Client: My target is the PasA protein from Cellvibrio, or possibly one domain of it. The site is a largely helical surface, and the binder is a 64-residue minibinder.

Target sequence: MSISNFSLVNQKLAFAKTLCVLVGEASLSSSISNSALHLRQDALLSSCAFQLSLAFHFYLREIADRSYLKNSGAISSLDELVQSLTQSDNYPSEIIELRELASQSGSWLEQLLRYTQAARQSPRKEKEQKSFPQDNLILAVDITASEEQSLSLTLEVVEFWTEAFRAMVLRQRDTSAEF

Starting binder: MSEYEKELREAKEELDRALEELERVVKSGEDPDSPEYQERLAEAYMNVHDAVEDLAKVLVQYNQ

This is the structural model for those sequences.
């Protein structure tokens, strides 16, 4: 029995929100060592980002469903969705907003996509980081602590991603149903 | 004894076990470039994700 993409988006967003609460509660449990607490929080935040990445994939498929694409289950990226919609001469406003967010440096969606893409890359490739020097004063010399790159997630960032994503989904769904 | 309290405890215990295994793998001192280590690490992370999802299901189901 298949669950709709609509329901899967709701489920994954609810999981992400619940995990944020769990992370906050775990930080109040002080009976374990600080290093063990830190590892647990990082794993839980990684799990939350994973749930958000799933929600995003299901949301792309939800948009494909609303647009009557024949095989929404084959959609696995924004580019694939845009390509399929372009071939159908169908350009829903949701896609325009998603493309703008994904391309806007520093947006919640750009950050989420960049994080989830980095998490899928080999650690060695990550050490060969791109050649654009940013604010090199920090350098965030993460090369020597590269195994801790996923440890840069904070509860505040993940909470922000979760709420921004939820708000966008609710707004786009409401707009698409209105006549 | 409520079904919620039983399910919650079981989910928390599963999560604790998955986190303990992840901690053992991370602190094992194995070669980070070893394909075998990377596979064990990935499996440990996926087990944590699964346990977290199970716990979240219990929490969402009984907080609706």
């Amino acid at each position: 029995m298949s669950i709709s993409n609509f329901s899967l988006v709701n489920q994954k967003l609810a999981f992400a929100k619940t995990l944020c609460v769990l992370v906050g509660e775990a930080s109040l449990s002080s009976s374990i060592s600080n290093s063990a607490l830190h590892l647990r929080q990082d794993a839980l935040l990684s799990s939350c980002a994973f749930q958000l990445s799933l929600a995003f994939h299901f949301y792309l498929r939800e948009i494909a469903d609303r647009s009557y694409l024949k095989n929404s289950g084959a959609i696995s990226s924004l580019d694939e969705l845009v390509q399929s919609l372009t071939q159908s001469d169908n350009y829903p406003s949701e896609i325009i907003e998603l493309r703008e967010l994904a391309s806007q440096s520093g947006s919640w969606l750009e950050q989420l996509l960049r994080y989830t893409q980095a998490a899928r890359q080999s650690p060695r490739k990550e050490k060969e980081q791109k050649s654009f020097p940013q604010d090199n004063l920090i350098l965030a010399v993460d090369i020597t602590a590269s195994e801790e790159q996923s440890l840069s997630l904070t509860l505040e960032v993940v909470e922000f991603w979760t709420e921004a994503f939820r708000a966008m989904v609710l707004r786009q769904r409401d707009t698409s149903a209105e006549f | 004894m409520s079904e919620y309290e039983k399910e919650l405890r079981e989910a928390k215990e599963e999560l604790d076990r998955a986190l303990e295994e992840l901690e053992r793998v991370v602190k094992s001192g194995e070669d980070p470039d070893s394909p075998e280590y990377q596979e064990r690490l990935a499996e440990a992370y996926m087990n944590v994700h699964d346990a977290v999802e199970d716990l979240a299901k219990v929490l969402v189901q009984y907080n609706q």

Consultant: The structures are computed, and each effect comes from comparing predicted interfaces, with nothing measured. Every trial is judged against the working design, meaning the best one so far.

Client: Binder E20, in helix 1, only grazes target R40. Tell me whether E20D leaves predicted binding better or worse than in the starting design.

Consultant: Neither; predicted binding looks about equal. D20 forms a salt bridge with target R40, while binder D33 loses its bridge to target R124. The two changes may offset each other, and E20 stays.

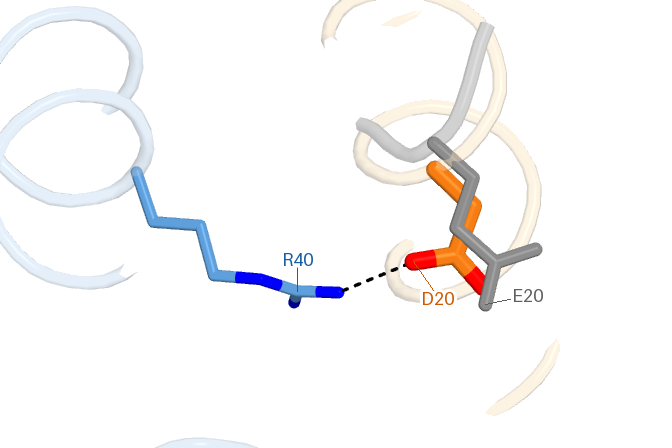
E20D beside target R40, with the old side chain gray, the new one orange and target residues blue. Only one of the repeated predictions is pictured each time, with dashes for its possible hydrogen bonds; the text goes by what most predictions agree on, which may be fewer bonds.

Client: Binder E53, in helix 2, makes a salt bridge with target K12 and rests against target F15. Would the E53W variant bind less well than the working design?

Consultant: Yes, less well, by prediction. No reliable placement of the binder emerges, so there are no new contacts to read. Tryptophan gives up the charge pairing, and its bulk may also fit poorly. E53 stays.

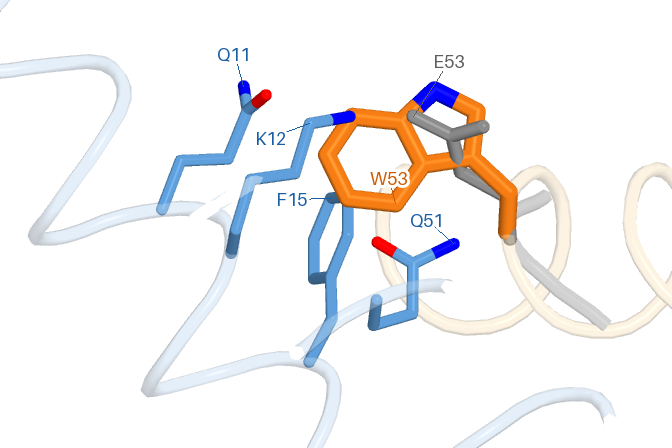
E53W laid onto the earlier design's pose, with target Q11, K12, F15 and Q51.

Client: In the binder's loop, D33 lies against target R124 and forms a salt bridge with it. Is D33E likely to hurt the interaction?

Consultant: No, the modelled interaction probably stays the same. E33 has no lasting contact with the target. Binder L22 picks up target L39, while binder M46 leaves target F50. The loop's salt bridge appears dispensable, but the substitution is not kept.

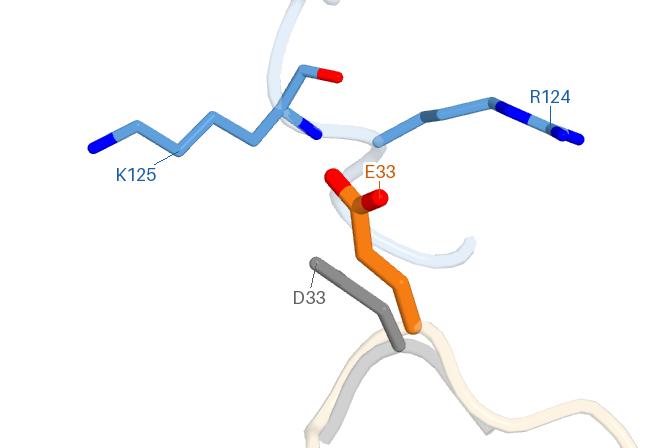
D33E with target R124 and K125.

Client: Binder V60, late in helix 2, touches target A14. Tell me whether V60P makes binding better or worse.

Consultant: Worse, in the prediction, and the binder's position becomes uncertain. Proline lacks the backbone NH needed for helical hydrogen bonding, so it probably distorts this end of the helix. V60 stays.

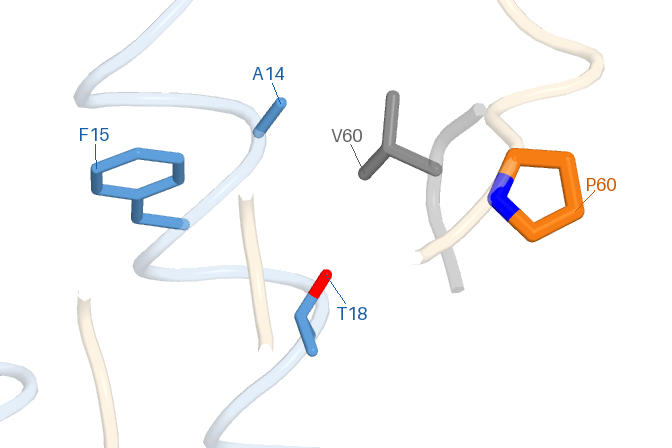
V60P with target A14, F15 and T18.

Client: Binder L19 in helix 1 leans on target R40, and binder L59 in helix 2 on target T18. Would L19N+L59D bind less well?

Consultant: Yes, it is expected to bind less well, with no dependable docking arrangement. Replacing both leucines with polar residues plausibly removes hydrophobic packing, though the trial cannot divide the blame. Both leucines stay.

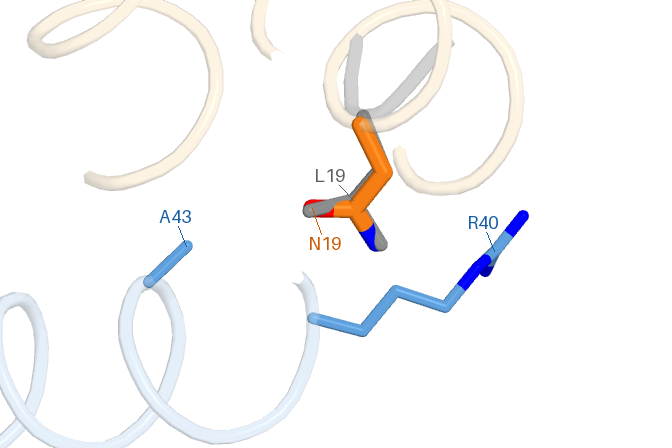
L19N laid onto the earlier design's pose, with target R40 and A43.

Client: Take binder L59 alone, with its contact to target T18. Could you say whether L59Y is likely to hurt?

Consultant: No, predicted binding probably stays the same. Y59 keeps target T18 and reaches target L22, and binder A56 also meets target T18, while binder D33 loses its salt bridge. There seems to be room for a ring here, without a net benefit, so L59 remains.

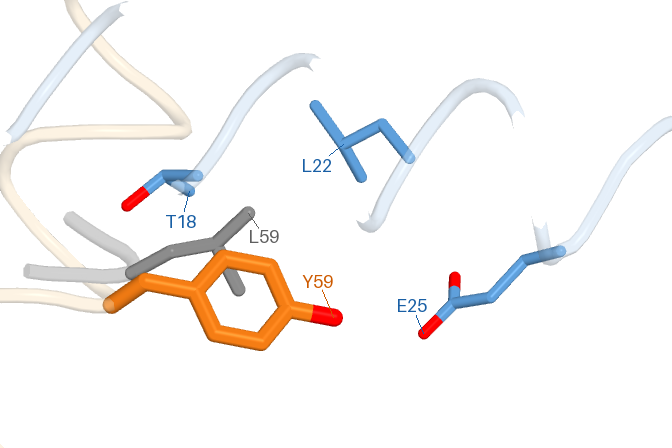
L59Y with target T18, L22 and E25.

Client: Back to binder V60, on target A14. Does V60M leave binding better or worse?

Consultant: Neither; computed binding looks about equal. M60 touches target A14 and F15, binder L59 gains target L22, and the salt bridge from binder D33 is again lost. Methionine suits a helix, which supports the idea that proline's trouble lies in the backbone. The working design is unchanged.

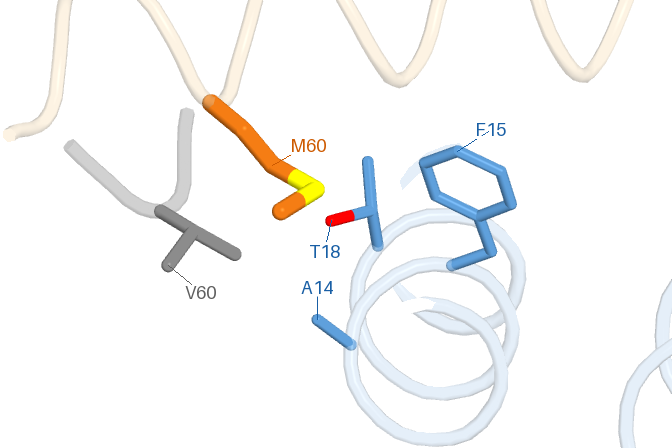
V60M with target A14, F15 and T18.

Client: Binder K57, in helix 2, lies against target F15. Would the K57Y variant bind less well?

Consultant: No, it is predicted to bind better. Y57 still meets target F15, and an aromatic ring probably complements that phenylalanine better than a flexible, charged lysine does. Elsewhere, binder A56 gains target L19, binder Q38 touches target R124, and binder P32 makes a backbone hydrogen bond to the same arginine. K57Y joins the working design.

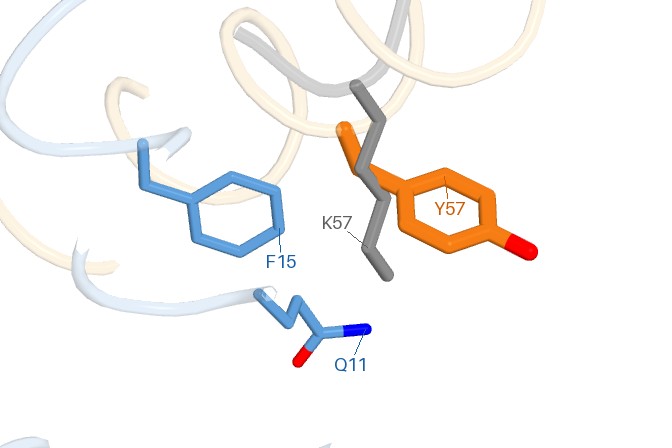
K57Y with target Q11 and F15.

Client: Binder S28, in helix 1, makes no consistent contact with the target. Is S28G likely to hurt the interaction?

Consultant: No, it probably stays the same in the prediction. G28 also stays clear of the target, which may be why it matters little. Binder L15 gains target L44, and binder P32 loses its hydrogen bond. S28 is retained.

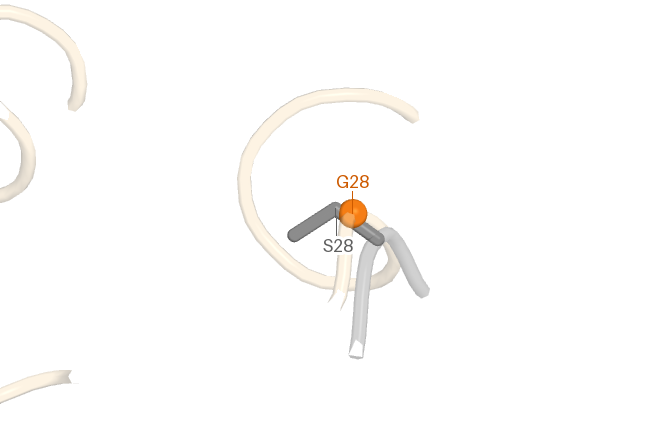
S28G, with no target residue near enough to be drawn.

Client: Binder D33 has its salt bridge to target R124 in this working design too. Tell me whether D33N leaves binding better or worse.

Consultant: Neither; modelled binding is about equal. Neutral N33 only brushes target R124, and binder P32 and Q38 lose their contacts with it. As with D33E, holding this arginine seems to count for little. The substitution is not carried forward.

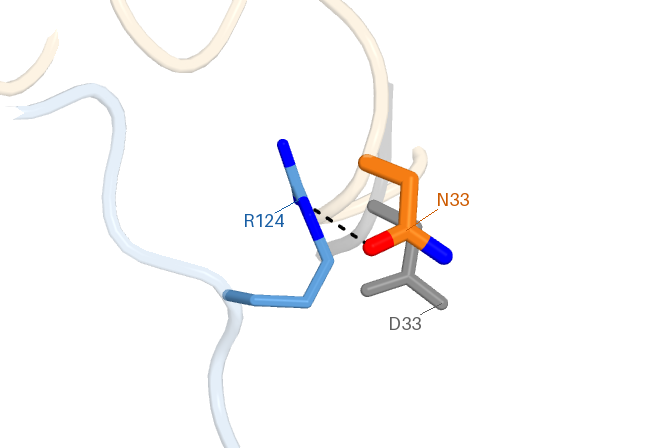
D33N beside target R124.

Client: Binder L22 in helix 1 touches target L39, and binder A56 in helix 2 sits against target F15 and L19. Would L22M+A56W bind less well?

Consultant: Yes, far less well by prediction, and the binder cannot be placed with confidence. I suspect that tryptophan cannot fit where alanine lies so close to the target helix, but neither substitution is tested alone. Both are dropped.

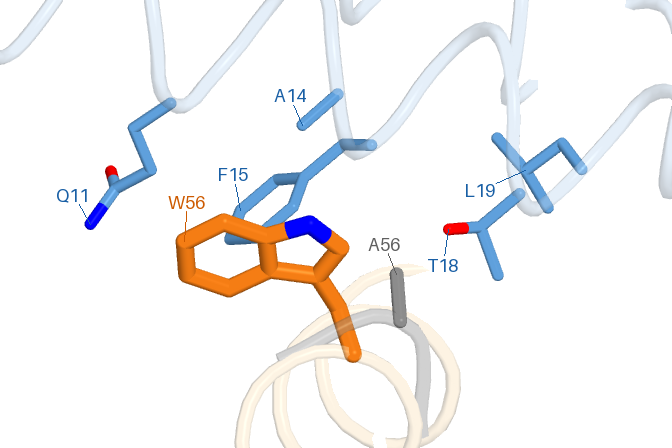
A56W with target Q11, A14, F15, T18 and L19.

Client: In helix 2, binder Q38 contacts target R124 and binder Y45 contacts target A43. Is Q38K+Y45M likely to hurt?

Consultant: No, it should actually help predicted binding. The binder shifts, M45 meets target I143, and K38 has no stable target contact. Binder P32 and D33 also lose their bonds to target R124. Flexible methionine may let the helix settle better, or lysine may push the loop region away from the like-charged arginine. The effects cannot be separated, and both substitutions enter the working design.

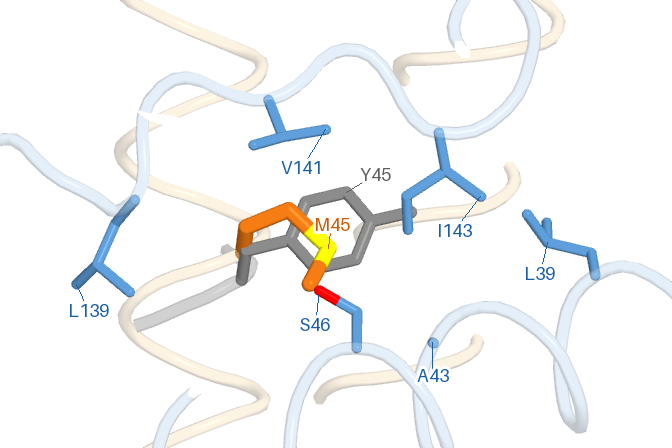
Y45M with target L39, A43, S46, L139, V141 and I143.

Client: Binder V52, in helix 2, presses against target L19 and S47. Tell me whether V52A leaves binding better or worse.

Consultant: Far better, according to the prediction. A52 keeps only target L19, but the binder repositions, bringing its E53 against target Q51 and its A56 against target T18. A smaller side chain probably lets the helix seat more closely, and alanine also favors a helix more than valine does. V52A is carried forward.

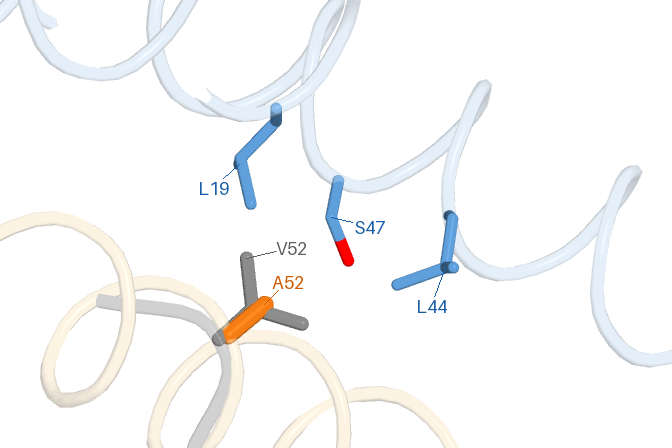
V52A with target L19, L44 and S47.

Client: Binder E23 in helix 1 rests on target L39, while binder V48 in helix 2 just skims target A43 and S47. Would E23N+V48A bind less well?

Consultant: Yes, predicted binding is weaker. N23 still touches target L39, and A48 skims only target S47. Such small contact changes do not clearly explain the result, though asparagine's poorer fit to a helix might contribute. Neither substitution is kept.

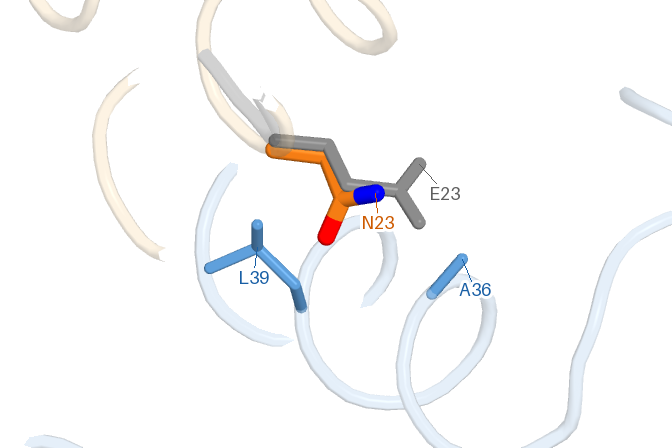
E23N with target A36 and L39, the old binder laid onto the new pose.

Client: Neither binder G29, in the loop, nor the binder's own R40, in helix 2, keeps any regular contact with the target. Could you say whether G29A+R40A is likely to hurt?

Consultant: No, the computed interaction probably stays the same. Neither alanine engages the target, as expected for positions outside the interface. The working design stays as it is.

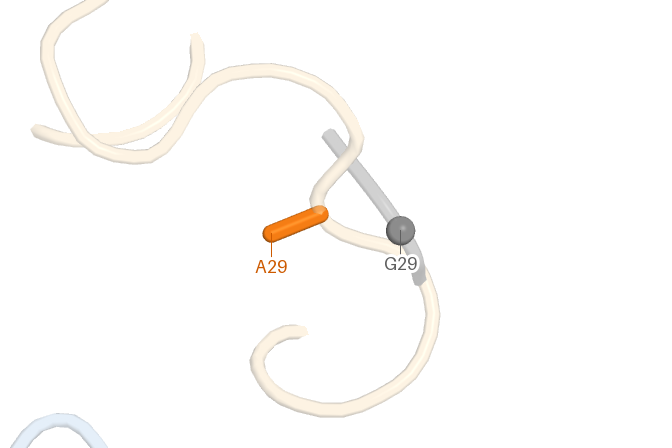
G29A, the old binder laid onto the new pose, with no target residue near enough to be drawn.

Client: Binder A52 now touches target L19. Does A52F leave binding better or worse?

Consultant: Far worse, in the prediction. F52 reaches target L19, L22, V23, L44 and S47, yet the binder moves and its A56 loses target T18. The ring probably props the helices apart despite its extra contacts. That fits the order at this position, with alanine ahead of valine and phenylalanine far behind alanine. A52 stays.

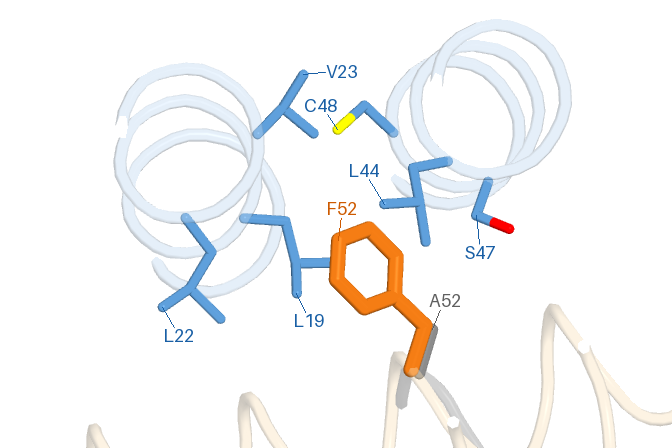
A52F with target L19, L22, V23, L44, S47 and C48, the old binder laid onto the new pose.

Client: Which design comes out best overall?

Consultant: The one carrying Q38K+Y45M+V52A+K57Y. It is predicted to bind far better than the start, and its interface is modelled with confidence.

Final binder: MSEYEKELREAKEELDRALEELERVVKSGEDPDSPEYKERLAEAMMNVHDAAEDLAYVLVQYNQ

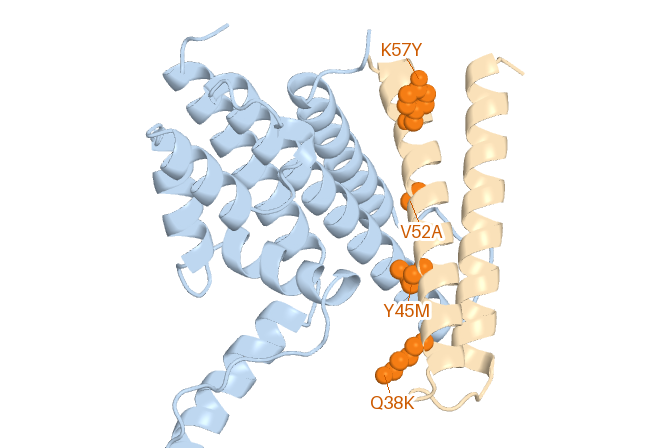
The whole final complex, with the target pale blue, the binder pale orange and side chains that differ from the start as orange spheres.

Client: What does this target want from a binder?

Consultant: The predictions favor a closely seated helix 2, with small side chains at its center and larger ones around them. Binder A52 faces target L19, and binder A56 faces target F15, T18 and L19. The case for alanine is direct at 52 and only suggestive at 56. Tyrosine is preferred to lysine at binder 57, beside target F15, and glutamate suits binder 53, where it pairs with target K12. Binder L59 and V60 supply hydrophobic packing and tolerate tyrosine and methionine respectively.

Earlier in that helix, binder M45 ends up on target A43 and is supported only together with K38. Binder H49 hydrogen bonds to target S47 and joins binder M46 against target F50, though neither is varied. From helix 1, binder D16 and L19 meet target R40 through charge and packing respectively, while binder L22, E23 and V26 cover target L39.

The predictions argue against bulk at binder 52 and probably 56, tryptophan at 53, proline at 60, polar residues at 19 and 59 together, and E23N+V48A. They show little reward for holding target R124, or for adding contacts at the cost of a close fit between the helices.